The target is a helix-turn-helix domain-containing protein from Bacillota, with the sequence: MDVAKKIRIMLVEENLKIIDLADRLNTSHQNISAKLKRNNFSVKEMEQIAEVLGYDLEINFTKNKK

The starting binder is an antibody Fv, with the sequences: VH: EVQLQESGPGLVKPSETLSLTCTVSGFSLTTKSVSWVRQPPGKGLEWLGVMWLGGSATYNSVFKSRLTISKDNSKNQVSLKLSSVTAADTAVYYCARSGRYGYALAYWGQGTLVTVSS VL: DIVLTQSPDSLAVSLGERATINCRASESLYRAGRNSLHWFQQKPGQPPKLLIYRASNRASGIPDRFSGSGSRTDFTLTISSLQAEDVAVYYCHQTFSDVETFGGGTKVEIK

The two are predicted to dock like this:
């Protein structure tokens, strides 16, 4: 799952820049940019990003059918 | 259970600073933003600003020069300060929190009346 | 700042009849497939209560006689069969801009 791509799309949809996201989270533009390059976000980080961009985060596990 | 409760002095003198506290429970200020909204008696709702997770705020442009929103995550408190008040700042002040619906304010405190009078 | 103009300012409707409230935005509230326009009900002495979010979605616990419609700049709140407990002031609210605004309110009364 490419979370970084989803976050970039969300920023475009909200007409916000990486620096705006970083400010709302009290972190640096460089830190957010590095996480986007690595696609390395914890669930807690994804929840915080969703909050400050106005999205709901849902994570689903679907049991395989037999 | 999500709760928000506003507190502070009910009477403030003109030219002084209005100072209010929103105490929250049932959620963390590290995971949810809190907004301030006011309502002058007999009038409509006015959005004042939002306190983001990281401690920065976005303000209504009309009030930006007089308004400070801050928070203390460990005390579960969001504070509002409005300087140089006049009678026009007499209002019920609410704090509110978004729900699951992207900035839609689903949870509100009961409100506290602040009267600006000599 | 985005101005929200509500009409009418007040409305008297017989019990069981339809109430229609309009909200017009000074610019489009539509982006990325959604309209960031919400509706609130406020009864005397109470905080506002969220009714409708994103133009047309009922909030949890809201009766289905409340519905929202419209897009971009023109939005409508409809109460399909007015009941006594629906006497209140209704506000539209936009979150499209970082600086949010409310409409002036519409007072709904029983005729």
């Amino acid at each position: 799952m490419d979370v970084a791509k989803k976050i970039r799309i969300m920023l475009v949809e909200e007409n916000l820049k990486i620096i705006d996201l970083a400010d709302r989270l009290n972190t640096s533009h460089q830190n957010i940019s590095a996480k986007l390059k690595r696609n390395n976000f914890s669930v807690k980080e994804m929840e915080q990003i969703a909050e400050v961009l106005g999205y709901d985060l849902e994570i689903n596990f679907t049991k395989n059918k037999k | 259970e999500v709760q928000l409760q506003e507190s502070g002095p009910g009477l403030v003198k003109p030219s002084e600073t209005l100072s209010l506290t929103c105490t929250v429970s049932g959620f963390s200020l590290t995971t949810k933003s809190v907004s301030w909204v006011r309502q002058p008696p007999g009038k409509g709702l006015e959005w004042l600003g939002v306190m983001w997770l990281g401690g920065s705020a976005t303000y209504n442009s009309v009030f930006k020069s007089r308004l400070t929103i801050s928070k203390d995550n460990s005390k579960n408190q969001v504070s509002l300060k409005l300087s140089s008040v006049t009678a026009a700042d007499t209002a019920v002040y609410y704090c509110a929190r978004s729900g699951r619906y992207g900035y839609a304010l689903a949870y509100w405190g009961q409100g506290t009346l602040v009267t600006v009078s000599s | 700042d985005i101005v929200l103009t509500q009409s009418p300012d007040s409305l008297a409707v017989s019990l069981g009849e339809r109430a229609t409230i309009n909200c017009r935005a000074s610019e489009s509230l539509y982006r990325a497939g959604r309209n960031s326009l919400h509706w609130f009900q406020q009864k005397p002495g109470q905080p506002p209560k969220l009714l409708i979010y994103r133009a047309s979605n009922r909030a949890s616990g809201i009766p289905d006689r409340f519905s929202g419609s419209g897009s971009r700049t023109d939005f409508t709140l409809t109460i399909s069969s007015l009941q006594a407990e629906d006497v209140a002031v209704y506000y539209c609210h936009q979150t499209f801009s970082d600086v949010e605004t409310f409409g002036g309110g519409t007072k709904v009364e029983i005729k």

Binder residues are marked HC (heavy chain) or LC (light chain), and unmarked residues belong to the target. Numbering runs sequentially along each chain, following no antibody scheme. All structures and effects on binding described here are computed predictions, not laboratory measurements.

The site spans helices and loops and is largely acidic. Target Glu51 forms a salt bridge with HC Lys32 and hydrogen bonds with HC Ser33 and HC Ser98. HC Trp52 rests against target Arg24 and Val52, while HC Tyr103 lies along Val52, Leu53 and Gly54, where a target helix ends. LC Arg31 and LC Arg34 pair with target Glu14, and LC Asp98 pairs with target Arg24. The starting Fv is the first working design, and any mutant that improves on the working design replaces it.

The first mutant, HC Thr30Ser + HC Ser33Ile, is predicted to bind more strongly than the starting Fv. Both edits lie in CDR-H1. HC Ser30 keeps the backbone hydrogen bond to target Gln48. HC Ile33 gives up the serine's side-chain hydrogen bond to Glu51, but keeps the backbone bond and now packs against that residue. Nearby, HC Leu53 gains a main-chain hydrogen bond with Arg24. The added packing may be worth more than the lost hydroxyl, although neither edit can be credited alone. Both are carried forward.

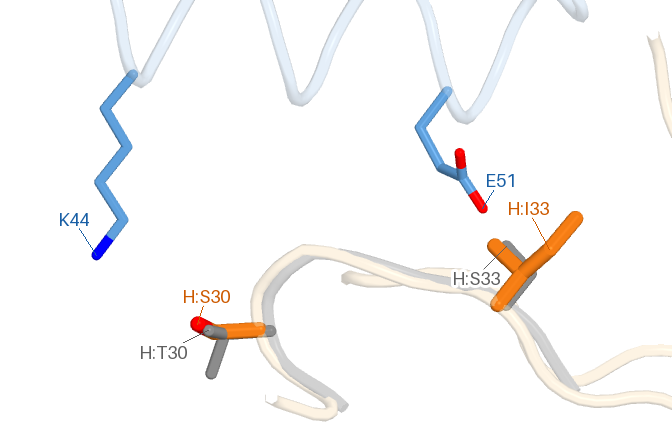
HC Thr30Ser + HC Ser33Ile beside target Lys44 and Glu51, with old side chains in gray, new ones in orange and target residues in blue. Only one of the repeated predictions is pictured each time, with dashes for its possible hydrogen bonds; the text counts only contacts that most of the models share.

With HC Trp52Leu, in CDR-H2, the modelled complex is far less tight than that of the working design. The tryptophan packs against target Arg24 and Val52, whereas the leucine mutant cannot be placed reliably on the target. A broad indole can cover both an arginine and a valine, and leucine is probably too small to do the same. Tryptophan stays.

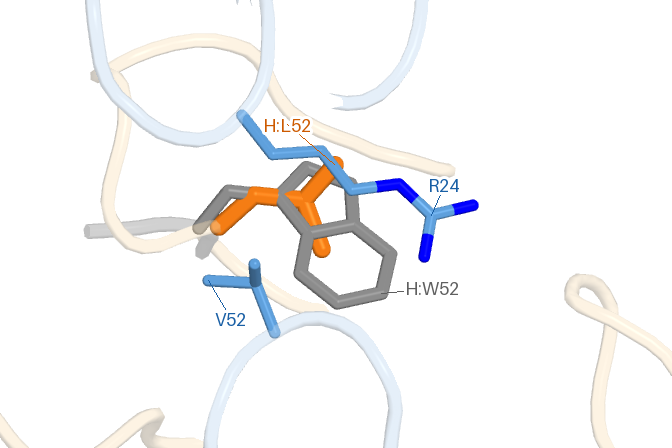
HC Trp52Leu, laid onto the working design's pose, with target Arg24 and Val52.

HC Gly54Asp, in the same loop, underperforms the working design by a wide margin in predicted binding. The glycine makes a backbone-to-backbone hydrogen bond with target Arg24. The mutant yields no trustworthy pose, so the cause must be inferred: a side chain may crowd this close approach, and a carboxylate may also be unwelcome near target Asp23. The edit is dropped.

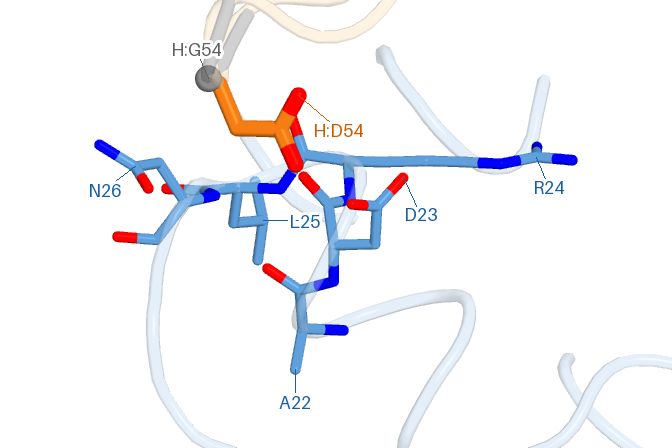
HC Gly54Asp, laid onto the working design's pose, with target Ala22 through Asn26.

The CDR-H3 mutant HC Tyr103Phe is expected to bind more strongly than the working design. The tyrosine hydrogen-bonds to the backbone of target Glu51, Val52 and Gly54 and packs against Leu53 and Gly54. Phenylalanine forfeits those bonds, but its packing extends to Val52. This patch seems to reward a well-seated nonpolar ring more than a hydroxyl, which must shed water to enter an interface. The edit joins the working design.

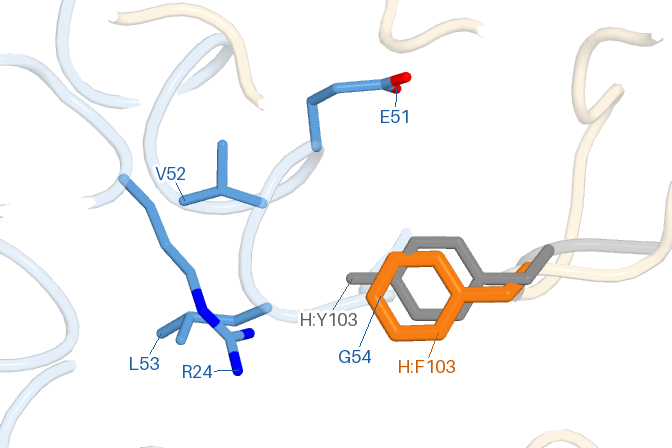
HC Tyr103Phe with target Arg24, Glu51, Val52, Leu53 and Gly54.

HC Ser98Arg, also in CDR-H3, gives a complex predicted to be far tighter than that of the working design. By this stage the serine only grazes target Glu51. Arginine packs against Glu51 and Gly54, forms salt bridges with Glu51 and Asp56, and hydrogen-bonds to the target backbone at Gly54 and Tyr55. Elsewhere, HC Thr31 now meets Glu47, HC Arg100 meets Asp56, and LC Arg31 meets Asn15 while losing its salt bridge to Glu14. The likely explanation is reach combined with charge: a long side chain spans the gap and presents its guanidinium group to carboxylates and backbone carbonyls. The edit is carried forward.

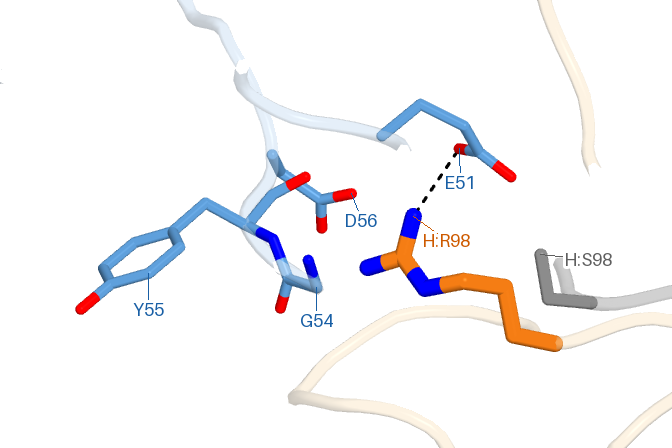
HC Ser98Arg with target Glu51, Gly54, Tyr55 and Asp56.

HC Gly54Ile + LC Arg54Asn falls far below the working design in computed binding. The isoleucine exchanges glycine's main-chain bond with target Arg24 for packing against Leu25 and Asn26 and a backbone bond to Asn26. HC Ser56 gains a bond to the Arg24 backbone, but HC Leu53 loses its own, and HC Ser30 and HC Thr31 lose their contacts with Gln48 and Glu47. In CDR-L2, the arginine only brushes target Gly54, and the asparagine has no stable contact. The pattern suggests a displaced heavy chain, though the edits cannot be judged separately. Neither is kept.

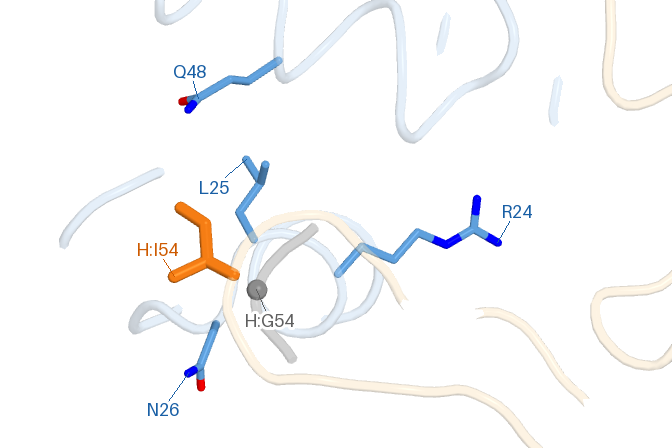
HC Gly54Ile with target Arg24, Leu25, Asn26 and Gln48.

The CDR-H3 mutant HC Tyr101Ala is predicted to bind less strongly than the working design. The tyrosine makes only glancing contact with target Gly54 and Asp56. Alanine gains a backbone hydrogen bond to Asp56, but HC Arg98 loses its bond to the Tyr55 backbone. A residue with little direct contact can still matter, perhaps here by shaping the loop for its neighbours. Tyrosine is retained.

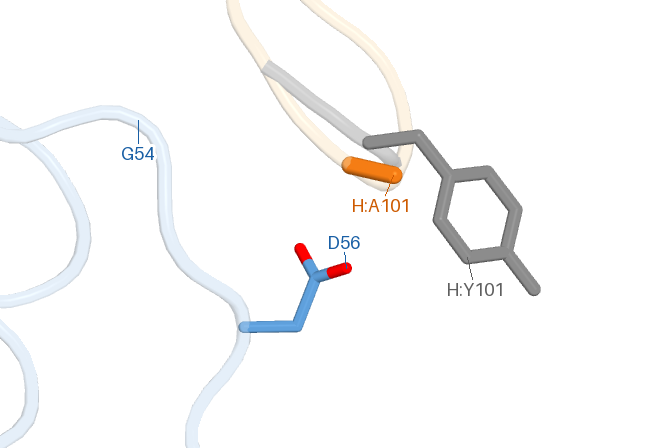
HC Tyr101Ala with target Gly54 and Asp56.

With HC Phe103Arg, the modelled complex is less tight than that of the working design. Arginine forms a salt bridge with target Glu14, bonds to the Leu53 backbone and still touches Gly54, but the ring's packing against Val52 and Leu53 is gone. LC Arg31 regains its bridge to Glu14. Meanwhile HC Arg98 loses its bridge to Glu51, HC Thr31 its contact with Glu47, and HC Ser56 its bond to the Asp23 backbone. The new charge pairs apparently fail to repay these losses, and phenylalanine stays.

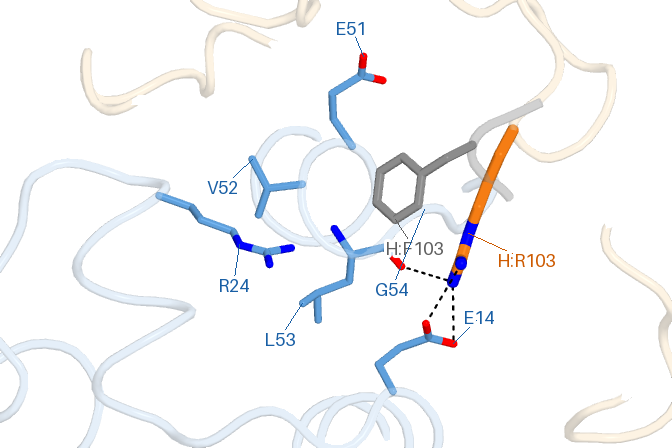
HC Phe103Arg with target Glu14, Arg24 and Glu51 through Gly54.

LC Arg31His, in CDR-L1, underperforms the working design in predicted binding. The arginine bonds to the backbone of target Glu13 and lies across Glu13, Glu14 and Asn15. Histidine keeps most of this and adds a bond to the Val12 backbone, but no longer packs against Glu14. Being shorter and mostly neutral, it probably suits this acidic patch less well. The edit is set aside.

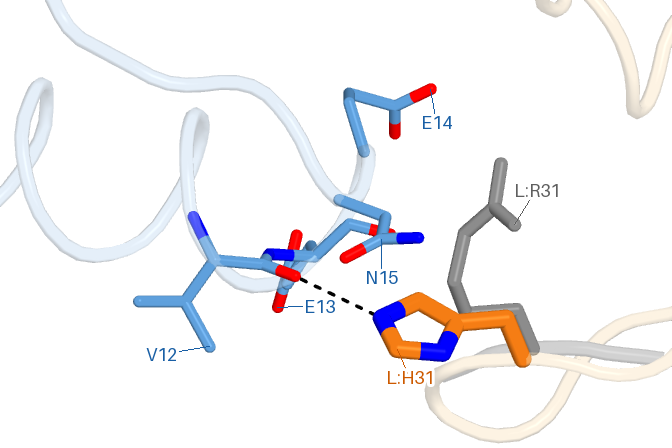
LC Arg31His with target Val12, Glu13, Glu14 and Asn15.

The mutant HC Arg98Asn + HC Arg100Gly is expected to bind less strongly than the working design. The network that HC Arg98 makes with target Glu51, Gly54, Tyr55 and Asp56 shrinks to a faint contact with Glu51. HC Arg100 packs against Asp56 and pairs with Glu58, whereas glycine scarcely reaches Asp56. HC Thr31 also loses Glu47. Gains from LC Arg31 to Glu14 and from LC Arg54 to the target Gly54 backbone do not appear to compensate for the lost CDR-H3 contacts. This mutant alone cannot apportion the cost, and both arginines stay.

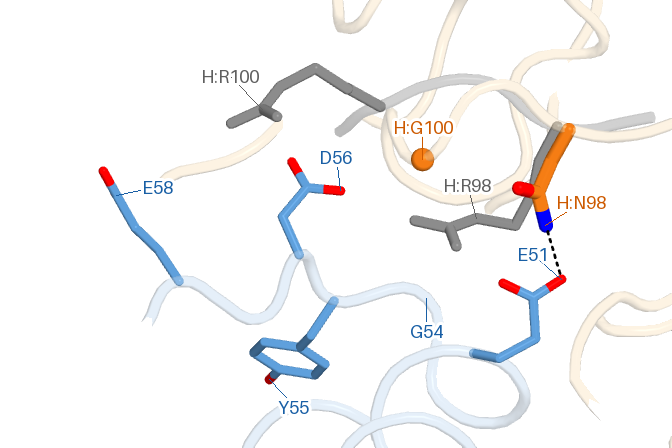
HC Arg98Asn + HC Arg100Gly with target Glu51, Gly54, Tyr55, Asp56 and Glu58.

HC Lys32Arg + HC Gly54Glu gives a complex computed to be far less tight than that of the working design. In CDR-H1, arginine reproduces the lysine's packing and salt bridge with target Glu51. The glutamate rests against Asn26 and lacks glycine's bond to Arg24. HC Thr31 loses Glu47, and HC Arg98 loses its bond to the target Gly54 backbone. Replacing the glycine is the likelier cause, given HC Gly54Asp, but the edits are not separated. Both are discarded.

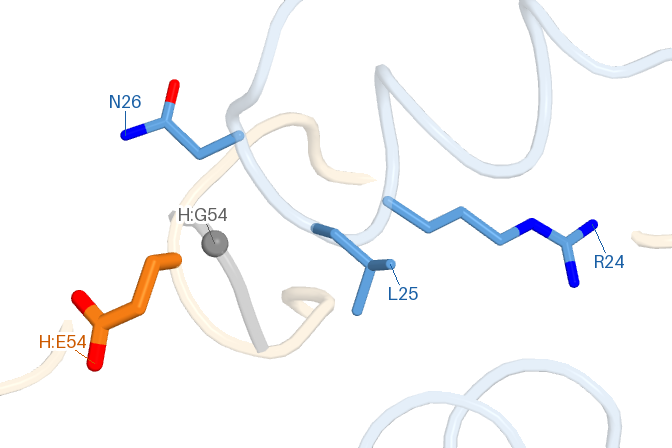
HC Gly54Glu with target Arg24, Leu25 and Asn26.

HC Arg100Ser roughly matches the working design in predicted binding. Serine gives up the salt bridge to target Glu58 and keeps only a marginal contact with Asp56. That bridge seems to contribute little, as is common for charge pairs exposed to water. The result also points to HC Arg98 as the more important arginine in the earlier paired edit, although serine and glycine need not behave alike. With no gain, the working design is unchanged.

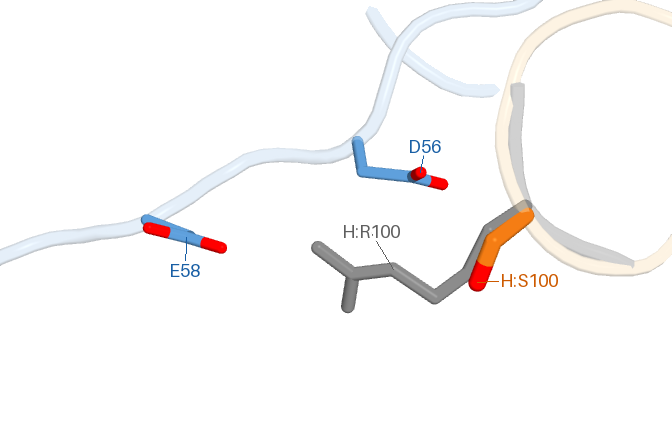
HC Arg100Ser with target Asp56 and Glu58.

The mutant HC Tyr101Arg is predicted to bind far less strongly than the working design. Like the tyrosine, arginine only skims target Asp56, and it forms no salt bridge. HC Arg98 loses its bridge to Glu51 and its bond to the target Gly54 backbone, and HC Ser56 loses its bond to the Asp23 backbone. Another positive charge in an arginine-rich loop may unsettle existing contacts. The edit is dropped.

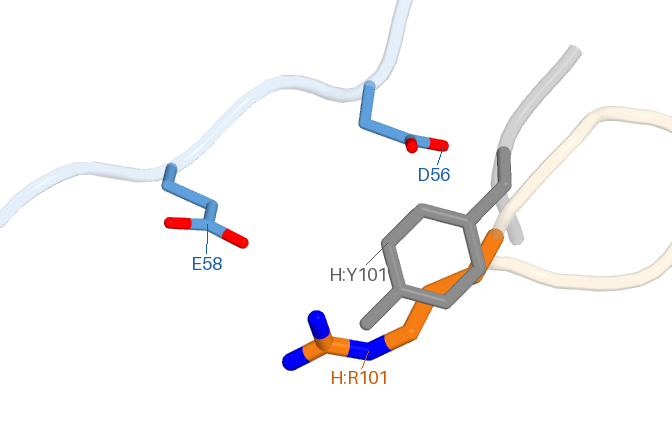
HC Tyr101Arg with target Asp56 and Glu58, the earlier binder laid onto the mutant's pose.

With HC Tyr101Lys, the modelled complex is also far less tight than that of the working design. Lysine likewise hardly meets target Asp56. This time HC Arg100 loses Asp56 and Glu58 and HC Phe103 loses Val52, while LC Arg31 regains its bridge to Glu14. Alanine, arginine and lysine all disturb neighbouring contacts, which suggests that the tyrosine supports the loop and that a cation adds a further penalty. Tyrosine stays.

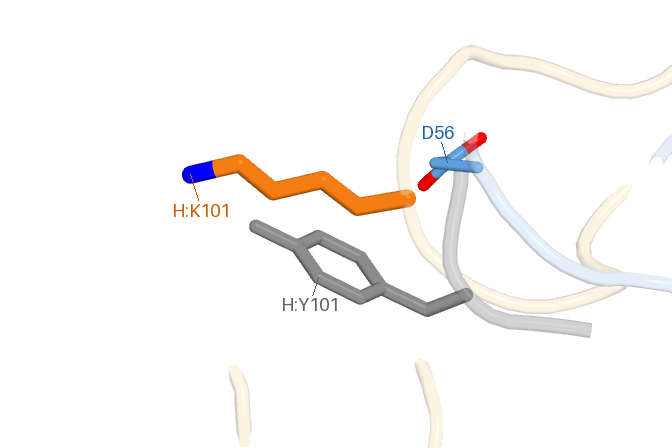
HC Tyr101Lys with target Asp56.

HC Lys32Gln + HC Gly54Met trails the working design by a wide margin in computed binding. Glutamine reduces the lysine's packing and salt bridge with target Glu51 to a hydrogen bond. Methionine, like isoleucine before it, trades the Arg24 bond for packing against Leu25 and Asn26 and a backbone bond to Asn26. HC Leu53 and HC Ser56 lose hydrogen bonds to Arg24 and Asp23 respectively, and HC Thr31 loses Glu47. Either edit may contribute, though every mutant lacking HC Gly54 fares far worse. Neither is kept.

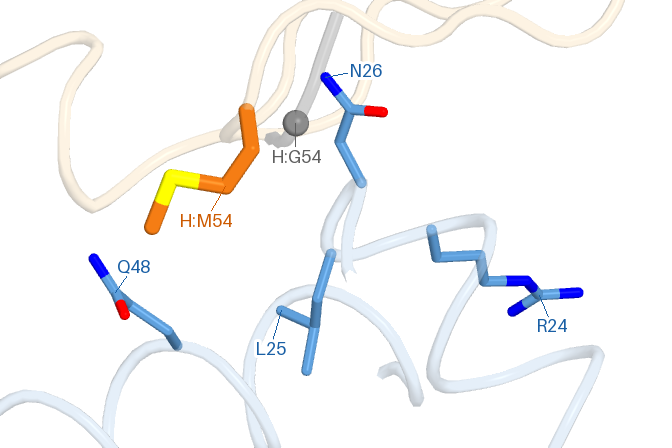
HC Gly54Met with target Arg24, Leu25, Asn26 and Gln48.

The mutant HC Trp52Val is expected to bind far less strongly than the working design. Valine loses the packing against target Val52 and scarcely reaches Arg24. HC Leu53 loses its bond to Arg24, and HC Ser56 its bonds to Asp23. New interactions appear from HC Gly54 to Asn26, HC Arg98 to the Glu51 backbone and LC Arg31 to Glu14, but evidently do not compensate. As with leucine, a smaller aliphatic group seems unable to seat CDR-H2 as the indole does. Tryptophan is retained.

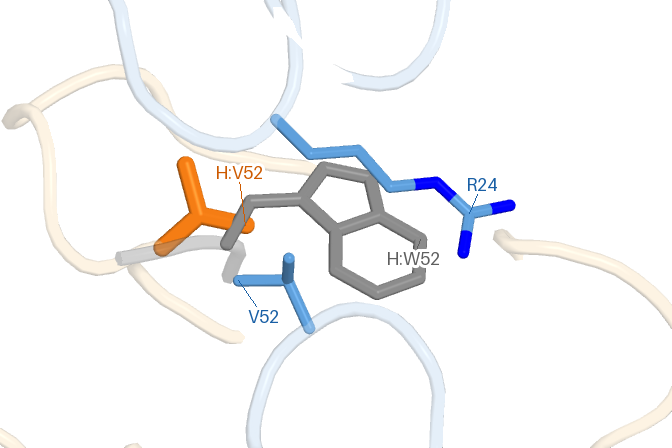
HC Trp52Val with target Arg24 and Val52.

The best design overall carries HC Thr30Ser + HC Ser33Ile + HC Ser98Arg + HC Tyr103Phe. It is predicted to bind far more strongly than the starting Fv, through a confidently modelled interface.

Its sequences are: VH: EVQLQESGPGLVKPSETLSLTCTVSGFSLSTKIVSWVRQPPGKGLEWLGVMWLGGSATYNSVFKSRLTISKDNSKNQVSLKLSSVTAADTAVYYCARRGRYGFALAYWGQGTLVTVSS VL: DIVLTQSPDSLAVSLGERATINCRASESLYRAGRNSLHWFQQKPGQPPKLLIYRASNRASGIPDRFSGSGSRTDFTLTISSLQAEDVAVYYCHQTFSDVETFGGGTKVEIK

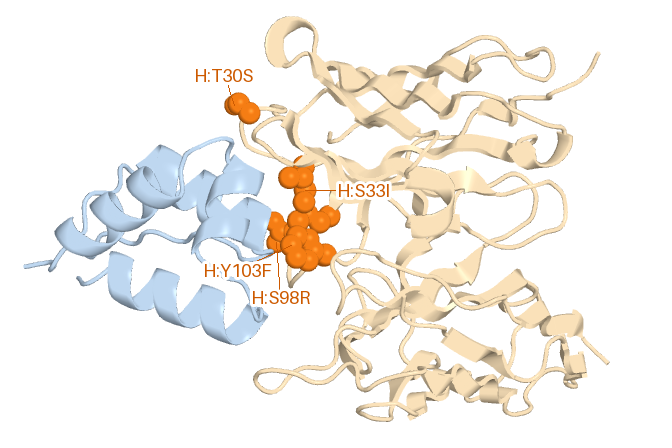
The whole final complex, with the target in pale blue, the binder in pale orange and side chains that differ from the start as orange spheres.

The predictions favor a binder that surrounds target Glu51 and follows the helix end into the next loop. Arginine at HC 98 gives the largest gain, reaching Glu51, Asp56 and the backbone between them. HC Lys32 and HC Ile33, the latter introduced together with HC Ser30, also engage Glu51. Aromatic rings are favored for packing: phenylalanine at HC 103 against target Val52 to Gly54, and tryptophan at HC 52 against Arg24 and Val52. Glycine is preferred at HC 54, beside the Arg24 backbone, as are tyrosine at HC 101 and arginine at LC 31, while HC 100 tolerates serine.

The predictions disfavor a side chain at HC 54, a smaller aliphatic residue at HC 52, and positive charge at HC 101 or HC 103. Although the site is acidic, an added cation appears to help only where it reaches a partner without disturbing the contacts around it.